Antibody Fv variants against the conjugative transfer protein MobI(A/C)

The site on MobI(A/C) from Comamonas jiangduensis posed a problem of mixed chemistry: a glutamate-rich helix lay beside strands bearing basic and aromatic side chains. A binder had to accommodate both charges while covering the nonpolar surface among them.

Target sequence: MLYHDRSSLLADLALRASTATSQLESILTLPYKQRGDFQEEVESSEFTKVINQLLEYEKCIIRLKAEALCTEYRNQLEEHYLENPHENKTFLYCHVRTKLNNVSIFWFKQRVIPKHKLKTDTSQSAFTQYIRKGTSDKYDLKFASRESVEVKALISYYEEKFAELRSRLTVIGKIKRSIAKTNKA

Starting Fv: VH: EVQLVESGGALVQPGRSLRLSCAASGFTFSDYVMHWVRQAPGKGLEWVSGIKSDGSTAGYADSVKGRFTISRDNAKNSLYLQVNSLRAEDTALYYCVKRDPFIMPDPDDDGGGVYWGQGTLVTVSS VL: DIVMTQFPLSLPVTPGEPASISCRSSQSLSDDDNPVLLDWYLQKPGQSPQLLIYLASIRASGVPDRFSGSGSGTDFTLKISRVEAEDVGVYYCMQSRVGYTFGQGTRLEIK

A model of the two together, with the target as the first chain:
């Protein structure tokens, strides 16, 4: 079955689960001897496998949203500098990174290695420096303190949206760890 | 894949007008700043104009200011350049350009880039 | 406006030999420890320009490591460690610190 958007997929799954639950509830209202030969074909490990797949689906949706927001930020910067061509341009950017099935949304700064520290002529002189977030779901925006009012406003706007997405990723991680504990029981 | 296809270039006399078009596909056109860049025959590249994602004008090169008008139709994924009061020095191949101002530093990520159409030739000759 | 001037304008090279193209800006493109907003483009015969180098020194995706960029202030260099036949074309530098201006181009040719 092909789904064109997340709403349609989730609505179909919710309907199927509701229907199956109602059928089971009807069986449970019968006296034990009248319930027929109902068999549970799904073990607890199969249930947790399905839940983990749905959590991975949600993580993919969050990743898509975060990547779109990173693109929007870059385009808003370009628009700002087209209108303000003499303003010193920022090298603060955002990036979505996926490693070991983890989705991370972070800010980074591009910087230059001083010429006297370069090892060879073929070495690239620019590098990325990730901005430290700490344990919170939201960055302290001190790293943008030297930016113009307009750029600070852009960074603040997008960081609010990233913080919400990071909070959802944190919840997903907690759910997955809890499910892993039940699988070991 | 990003595709940009320009059209509308022609041979015209000085003082005439043309409307150049660029059809875009392979990306969400309405999210991006778009640009026109031109190249006179046997010469180098010159930025002409840029337009913001919402269709408001971002800017023009001094050489075309007052004569050229950039516009876009996000519903049609199309970029336009109205070129008026054409002069011999406007003879050029006109490129539609998608420039993502941010290029990812991580080698595993597909960063933004700079994408050019094939160009449409405007020749202004008496 | 920032004027970009390239040298040489024509560069004949024997395949396998190195090549070096210079670009000079009328104003410094350096700003503290920030990256330099300088691109290098290659326009192969009959094709549209393609990005080779951005931020003065970072190769764009898919660009061979025989291409390297360097420089600061007003002086920038594109180097090709060993020229191949496919490298023929016109090379442009472009600054994006203040608006967009291109160098006049350097034609690389095989002898």
């Amino acid at each position: 079955m092909l789904y064109h958007d997340r709403s349609s997929l989730l609505a179909d799954l919710a309907l199927r689960a509701s229907t199956a639950t109602s059928q089971l509830e009807s069986i449970l209202t019968l006296p034990y001897k009248q319930r027929g030969d109902f068999q549970e074909e799904v073990e607890s490990s199969e249930f947790t496998k399905v839940i983990n797949q749905l959590l991975e689906y949600e993580k993919c949706i969050i990743r898509l949203k975060a990547e779109a927001l990173c693109t929007e930020y870059r385009n808003q910067l370009e628009e700002h500098y087209l209108e303000n061509p003499h303003e010193n341009k920022t090298f603060l950017y955002c990036h979505v990174r996926t490693k070991l099935n983890n989705v991370s949304i972070f800010w980074f700064k591009q910087r230059v290695i001083p010429k006297h520290k370069l090892k060879t002529d073929t070495s690239q002189s620019a590098f990325t420096q990730y901005i430290r977030k700490g344990t919170s779901d939201k960055y302290d925006l001190k790293f943008a303190s030297r930016e113009s009012v307009e750029v600070k406003a852009l960074i603040s706007y997008y960081e609010e949206k990233f913080a919400e997405l990071r909070s959802r990723l944190t919840v997903i991680g907690k759910i997955k760890r809890s499910i892993a504990k039940t699988n070991k029981a | 894949e990003v595709q940009l296809v320009e059209s509308g270039g022609a041979l015209v006399q000085p003082g005439r007008s043309l409307r150049l078009s660029c059809a875009a596909s392979g990306f969400t056109f309405s999210d991006y700043v778009m640009h026109w860049v031109r190249q006179a025959p046997g010469k180098g590249l010159e930025w002409v104009s840029g337009i913001k994602s919402d269709g408001s004008t971002a800017g023009y090169a001094d050489s075309v200011k007052g004569r050229f008008t950039i516009s876009r139709d996000n519903a049609k994924n199309s970029l336009y350049l109205q070129v008026n009061s054409l002069r011999a020095e406007d003879t050029a191949l006109y490129y539609c350009v998608k420039r993502d101002p941010f290029i990812m530093p991580d080698p595993d990520d597909d960063g933004g880039g700079v994408y050019w159409g094939q160009g449409t030739l405007v020749t202004v000759s008496s | 406006d920032i004027v970009m001037t390239q040298f040489p304008l024509s560069l004949p090279v024997t395949p396998g030999e190195p090549a070096s193209i210079s670009c000079r800006s009328s104003q410094s493109l350096s700003d503290d420890d920030n990256p330099v907003l300088l691109d290098w483009y290659l326009q192969k015969p009959g094709q549209s320009p393609q990005l080779l180098i951005y931020l003065a020194s970072i190769r764009a995706s898919g660009v061979p490591d025989r291409f390297s960029g360097s420089g600061s202030g007003t002086d920038f260099t594109l180097k090709i460690s060993r020229v191949e036949a496919e490298d023929v074309g016109v090379y442009y530098c472009m600054q994006s610190r203040v608006g967009y201006t291109f160098g006049q181009g350097t034609r690389l040719e095989i002898k």

All structures and outcomes here came from computational prediction, and none was measured in a laboratory. Numbering is sequential along each chain. Residues marked VH or VL are the binder's, and all others are the target's.

Variant 1. The starting design received phenylalanine in place of VH Tyr32 (against Thr71 and Asn75), leucine in place of VH Phe102 (against Arg74, Tyr93 and Phe108) and glutamate in place of VL Ile58 (against Gln124 and Ala126). The variant was predicted to bind more strongly and became the running best. VH Leu102 made no lasting contact, but VL Glu58 and VH Met104 gained hydrogen bonds to the Ala126 backbone and Gln110, respectively, which may have compensated.

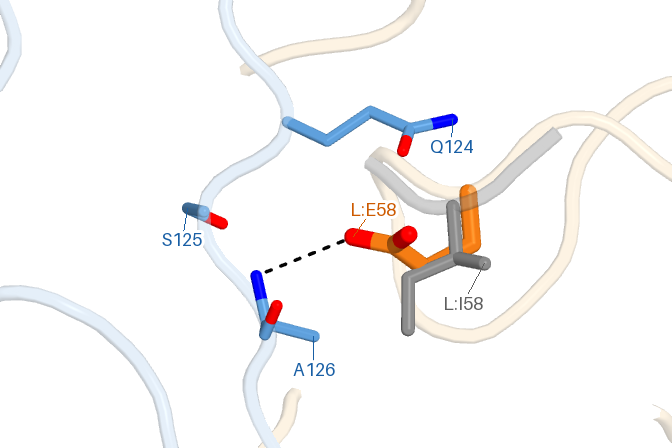
Glutamate (orange) in place of VL Ile58 (gray), with target Gln124, Ser125 and Ala126 (blue). These views use one predicted model apiece and draw its polar contacts as dashes; a bond that most other predictions lack is treated as absent in the text.

Variant 2. Histidine went in place of VH Pro105, which lay against His95 and Phe108, and asparagine in place of the noncontacting VH Gly112. Predicted affinity held about steady, and the running best stood. The histidine kept both contacts and hydrogen-bonded to Arg74, without evident benefit.

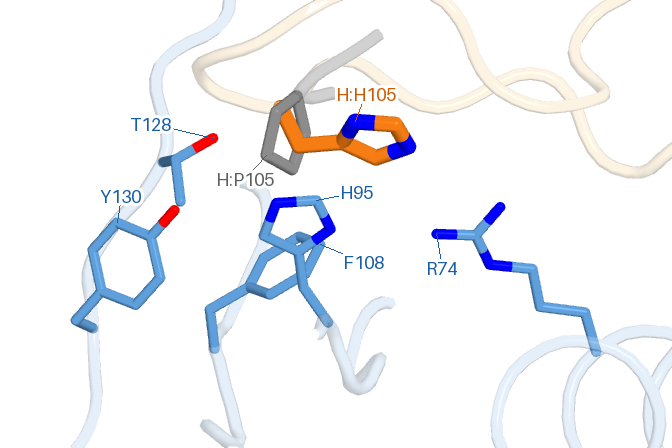
Histidine in place of VH Pro105, with Arg74, His95 and Phe108.

Variant 3. Tyrosine went in place of both VH Phe32 (against Thr71 and Asn75) and the noncontacting VH Gly112, and isoleucine in place of VH Met104 (at Gln110 and Ala126). This was a far weaker binder in the prediction. No reliable complex emerged, leaving no contacts to explain the loss.

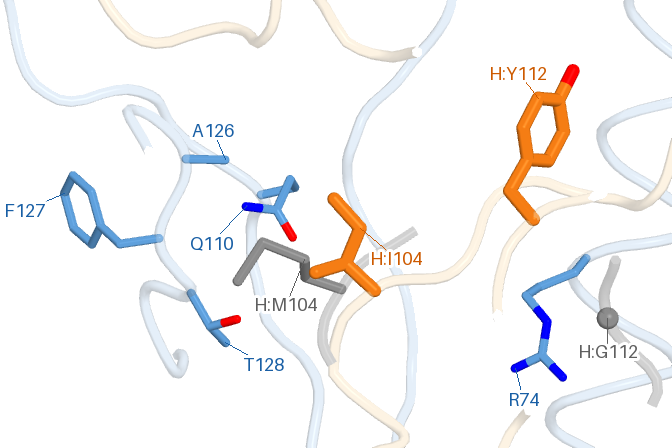
Isoleucine in place of VH Met104 and tyrosine in place of VH Gly112, with Arg74, Gln110 and Ala126.

Variant 4. The edits were phenylalanine in place of the noncontacting VH Leu102, asparagine in place of VL Glu58 (at Gln124 and Ala126) and alanine in place of VL Val98 (against His86). Interaction was predicted to be disfavoured. Both shorter side chains lost their partners and VH Met104 its Gln110 bond, probably outweighing the phenylalanine's marginal contacts.

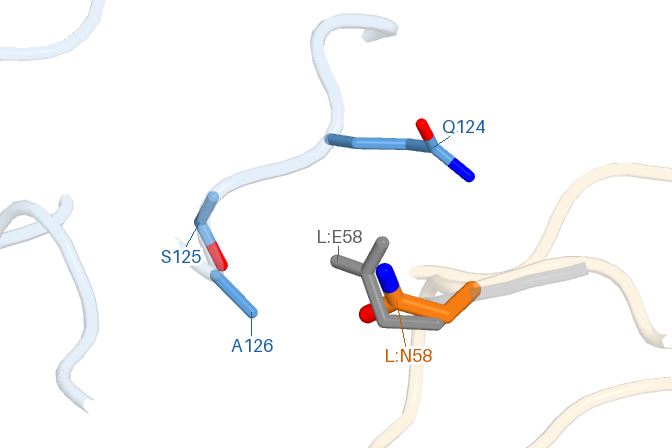
Asparagine in place of VL Glu58, with Gln124, Ser125 and Ala126.

Variant 5. Threonine went in place of VL Ser96, whose backbone bonded to Lys89, and serine in place of VL Tyr100, which bonded to Glu78. The modelled binder became less sticky. Threonine kept the backbone bond, but serine was presumably too short to reach Glu78. VH His35 bonded there instead, while VH Met104 lost its contacts.

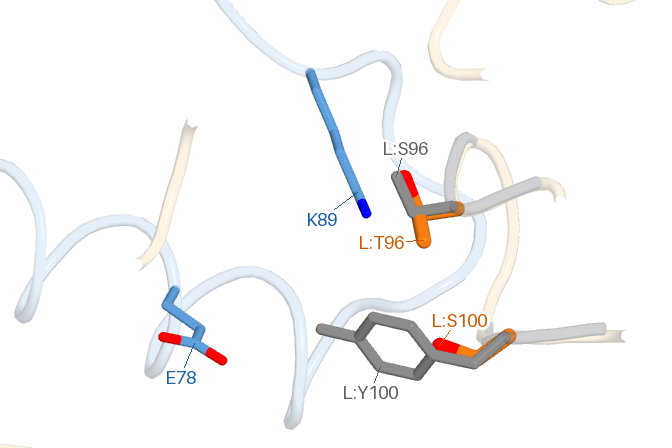
Threonine in place of VL Ser96 and serine in place of VL Tyr100, with Glu78 and Lys89.

Variant 6. Arginine went in place of VL Pro35, which nestled against Phe91, Gln110, Arg111 and Val112, and lysine in place of VL Arg97, which grazed Pro85, Asn88 and Lys89. The variant was predicted to bind far less strongly. VL Arg35 reached only Phe91, and VL Asp33 lost its backbone bond to Val112. Proline's rigidity may have shaped this CDR-L1 segment.

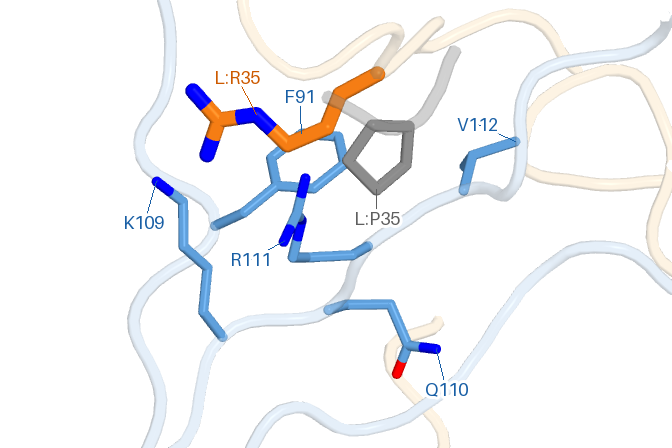
Arginine in place of VL Pro35, with Phe91, Gln110, Arg111 and Val112.

Variant 7. Phenylalanine went in place of both the noncontacting VH Leu102 and VL Asn34 (against Phe91), and asparagine in place of VL Glu58 (at Gln124 and Ala126). Computed affinity declined sharply. VL Phe34 still met Phe91, but VL Asn58 lacked the Ala126 bond and VH Pro105 left His95 and Phe108. The steeper fall than in variant 4 hinted that bulk at VL 34 fitted poorly.

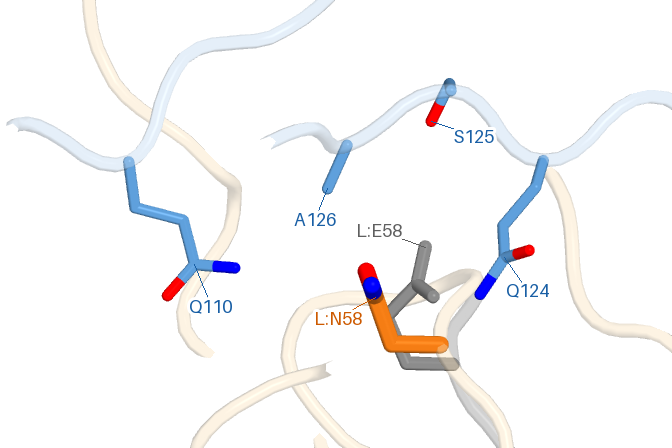
Asparagine in place of VL Glu58, with Gln110, Gln124 and Ala126.

Variant 8. The edits were phenylalanine in place of VH Ile51 (grazing Leu82), asparagine in place of VH Lys52 (salt-bridged to Glu83) and glycine in place of VL Asp33 (salt-bridged to Arg111). A far weaker binder was predicted. No dependable binding mode was found, plausibly because complementary charges were removed on both sides of the site.

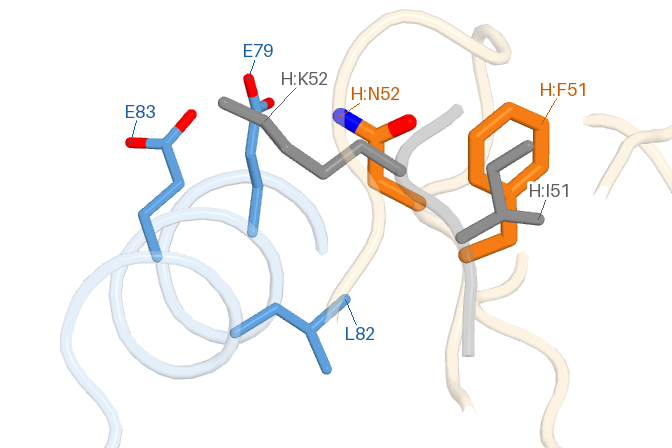
Asparagine in place of VH Lys52 and phenylalanine in place of VH Ile51, with Glu79, Leu82 and Glu83.

Variant 9. Tyrosine went in place of VH Phe32 (against Thr71 and Asn75), aspartate in place of VH Val33 (against Glu78 and Glu79) and asparagine in place of VL Arg97 (grazing Pro85, Asn88 and Lys89). Modelled interaction was heavily disfavoured. The Fv could not be placed with confidence; repulsion between the aspartate and the glutamates was one possible cause.

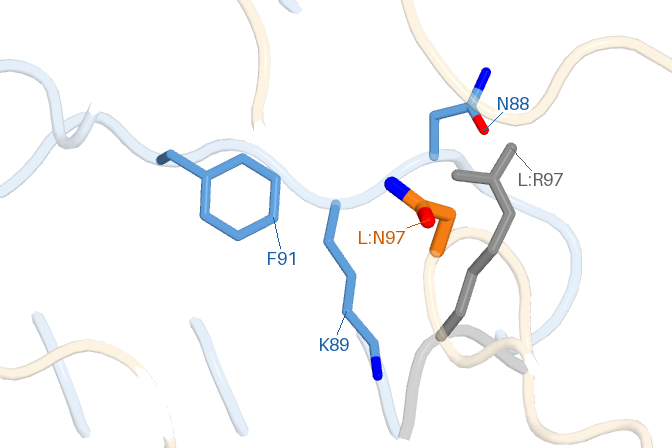
Asparagine in place of VL Arg97, with Asn88, Lys89 and Phe91.

Variant 10. Aspartate went in place of the noncontacting VH Ser30, glutamate in place of VL Pro35 (against Phe91 and Gln110 to Val112) and serine in place of VL Arg97 (grazing the Lys89 loop). The binder was computed to be far less sticky. VL Glu35 salt-bridged to Arg111, but the Fv shifted and VH Ile103 left Arg74 and Tyr93. Proline's shape may have mattered more than charge, although variant 6 had also altered VL Arg97.

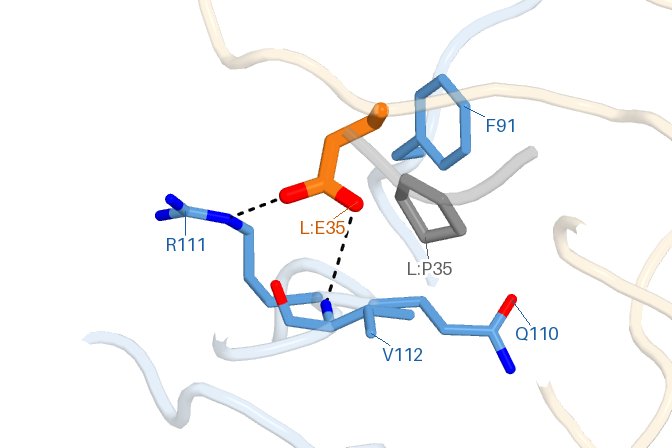
Glutamate in place of VL Pro35, with Phe91, Arg111 and Val112.

Variant 11. The edits were lysine in place of VH Ser53 (bonded to Glu79), methionine in place of VH Pro105 (against His95 and Phe108) and glutamate in place of VL Asp33 (bonded to Arg111 and Val112). The variant was predicted to bind less strongly. The glutamate preserved its bonds, but lysine lost the side-chain hydrogen bond without forming a salt bridge, and methionine missed Phe108. Either loss could have contributed.

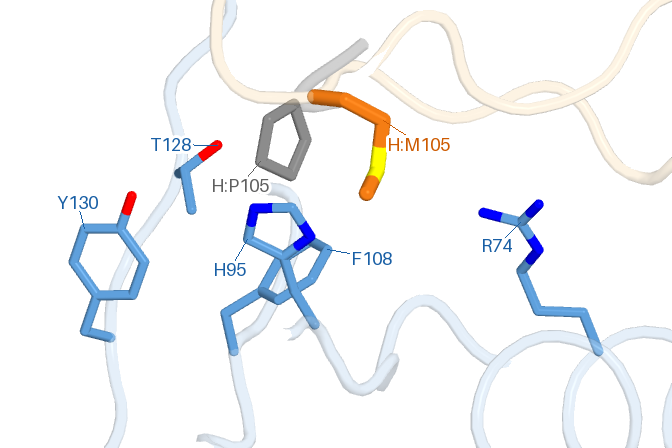
Methionine in place of VH Pro105, with His95 and Phe108.

Variant 12. Methionine went in place of VH Gly50, which skimmed Leu82, and leucine in place of the noncontacting VH Pro107. Predicted affinity declined. Methionine met Leu82, and leucine reached His95, Thr128 and Tyr130, but VH Pro105 lost its contacts, suggesting an unhelpful rearrangement of CDR-H3.

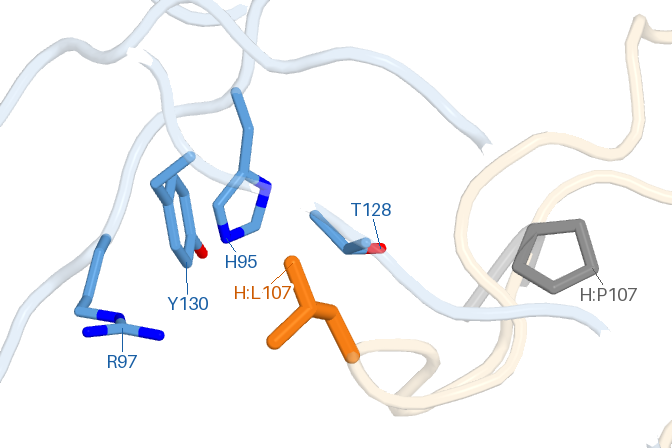
Leucine in place of VH Pro107, with His95, Thr128 and Tyr130 and the old binder overlaid on the new pose.

Variant 13. Valine went in place of VH Pro101 (against Arg74), threonine in place of VL Leu37 (against Lys89 and Phe91) and aspartate in place of VL Glu58 (at Gln124 and Ala126). The result was a weaker predicted binder. Valine added Leu77 and Glu78, and aspartate bonded to Ser125. However, threonine missed Lys89 and VH Ile103 left Arg74 and Tyr93, losses that perhaps dominated.

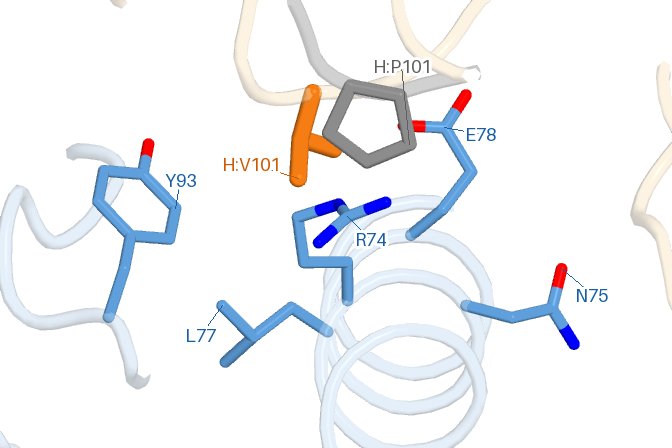
Valine in place of VH Pro101, with Arg74, Leu77 and Glu78.

Variant 14. Histidine went in place of VH Pro105 (against His95 and Phe108) and aspartate in place of VL Leu37 (against Lys89 and Phe91). Interaction was disfavoured in the model. The histidine only brushed His95, the aspartate missed Lys89, and VL Tyr100 lost its Glu78 bond. Since variant 2 had tolerated this histidine, removing leucine's nonpolar surface was the likelier cause.

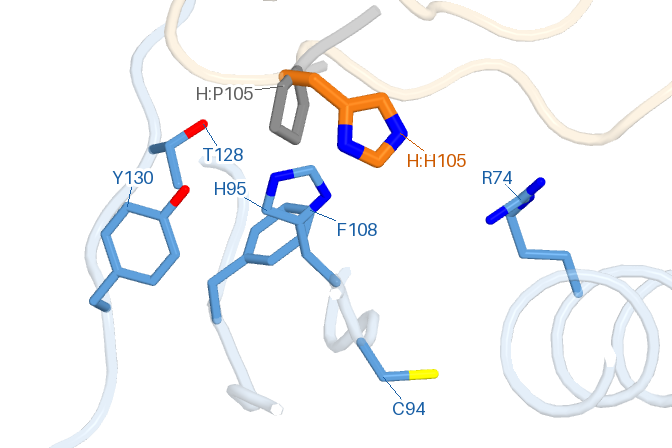
Histidine in place of VH Pro105, with Arg74, His95 and Phe108.

Variant 15. Serine went in place of VH Asp31, whose backbone bonded to Asn75, and phenylalanine in place of VL Glu58 (at Gln124 and Ala126). The binder was predicted to be stickier and became the running best. Both old hydrogen bonds disappeared, and the ring rested on Ala126. In CDR-H3, VH Asp108 and VH Asp109 gained salt bridges to Arg97 and Arg74, respectively. These may explain the gain, which could not be assigned to either edit.

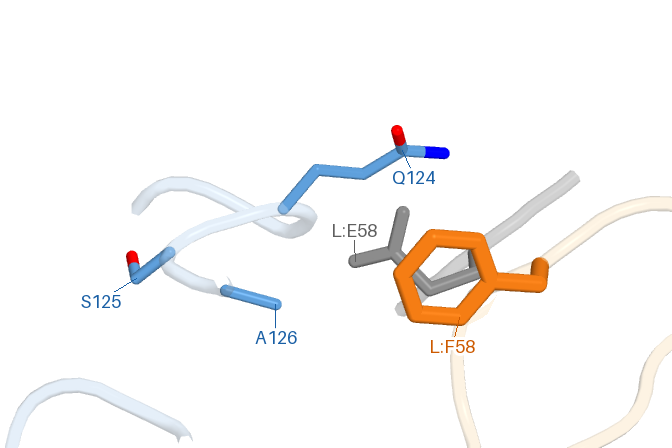
Phenylalanine in place of VL Glu58, with Gln124, Ser125 and Ala126.

Variant 16. Asparagine went in place of VH Asp106, which bonded to His95, and tyrosine in place of VL Phe58 (against Ala126). The variant was predicted to bind about as strongly as the running best, which was retained. Both new residues made only glancing contact, so the His95 bond appeared dispensable.

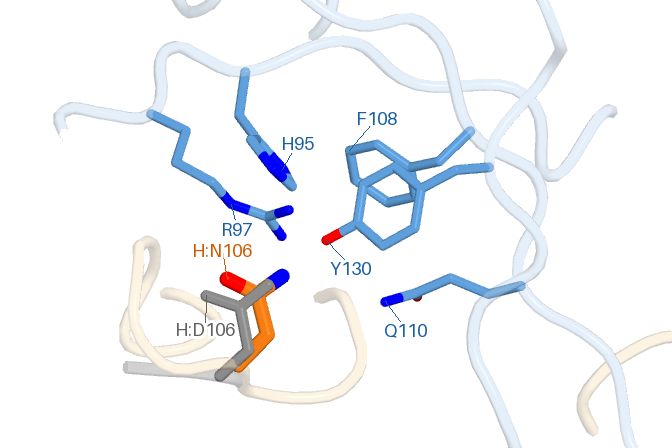
Asparagine in place of VH Asp106, with His95, Phe108 and Gln110.

Variant 17. Tyrosine went in place of VH Phe32 (against Thr71 and Asn75) and isoleucine in place of VH Met104 (at Gln110 and Ala126). Computed affinity held about steady. Tyrosine kept Asn75, and isoleucine kept both neighbours without the backbone bond. This tolerance implicated VH Tyr112 in variant 3, although the background differed.

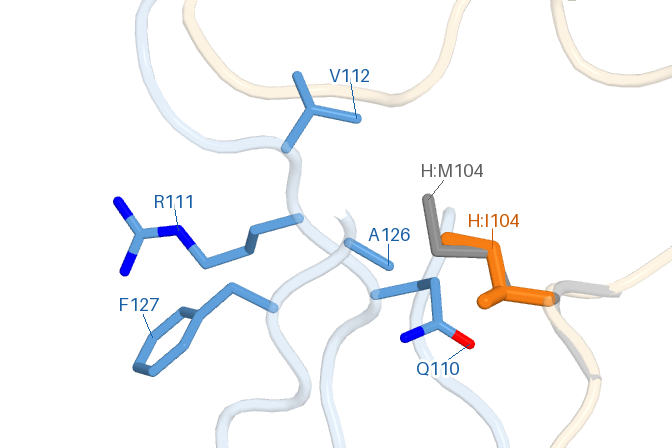
Isoleucine in place of VH Met104, with Gln110 and Ala126.

Variant 15 was the overall best, carrying VH Ser31, VH Phe32, VH Leu102 and VL Phe58. It was predicted to bind far better than the starting design, with moderate confidence in the interface.

Final Fv: VH: EVQLVESGGALVQPGRSLRLSCAASGFTFSSFVMHWVRQAPGKGLEWVSGIKSDGSTAGYADSVKGRFTISRDNAKNSLYLQVNSLRAEDTALYYCVKRDPLIMPDPDDDGGGVYWGQGTLVTVSS VL: DIVMTQFPLSLPVTPGEPASISCRSSQSLSDDDNPVLLDWYLQKPGQSPQLLIYLASFRASGVPDRFSGSGSGTDFTLKISRVEAEDVGVYYCMQSRVGYTFGQGTRLEIK

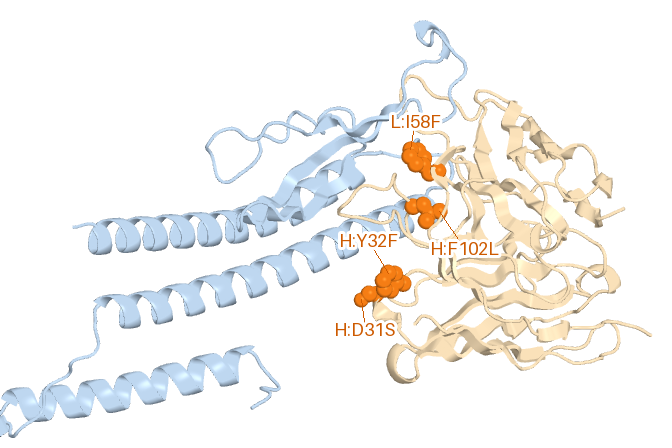
The final complex, with the target pale blue, the binder pale orange and side chains that differ from the start as orange spheres.

Overall, the predictions favoured charges matched to each side of the site: VH Lys52 and VH Arg99 opposite Glu83 and Glu78, and carboxylates at VH 108, VH 109 and VL 33 opposite Arg97, Arg74 and Arg111. Hydroxyls at VH Ser53 and VL Tyr100 bonded to the acidic helix. Nonpolar contact came from VL Pro35 and VL Leu37 at Phe91, VH Ile103 at Tyr93 and VL Phe58 at Ala126. Conservative edits at VH 32, VH 104 and VH 106 were tolerated.

With the caveat that edits were always tested in combination, the predictions argued against acid at VH 33, charge at VL 35, small polar residues at VL 37 or VL 100, and bulk at VH 112 or VL 34. New local contacts did not appear to pay when they came with a disturbed CDR-H3.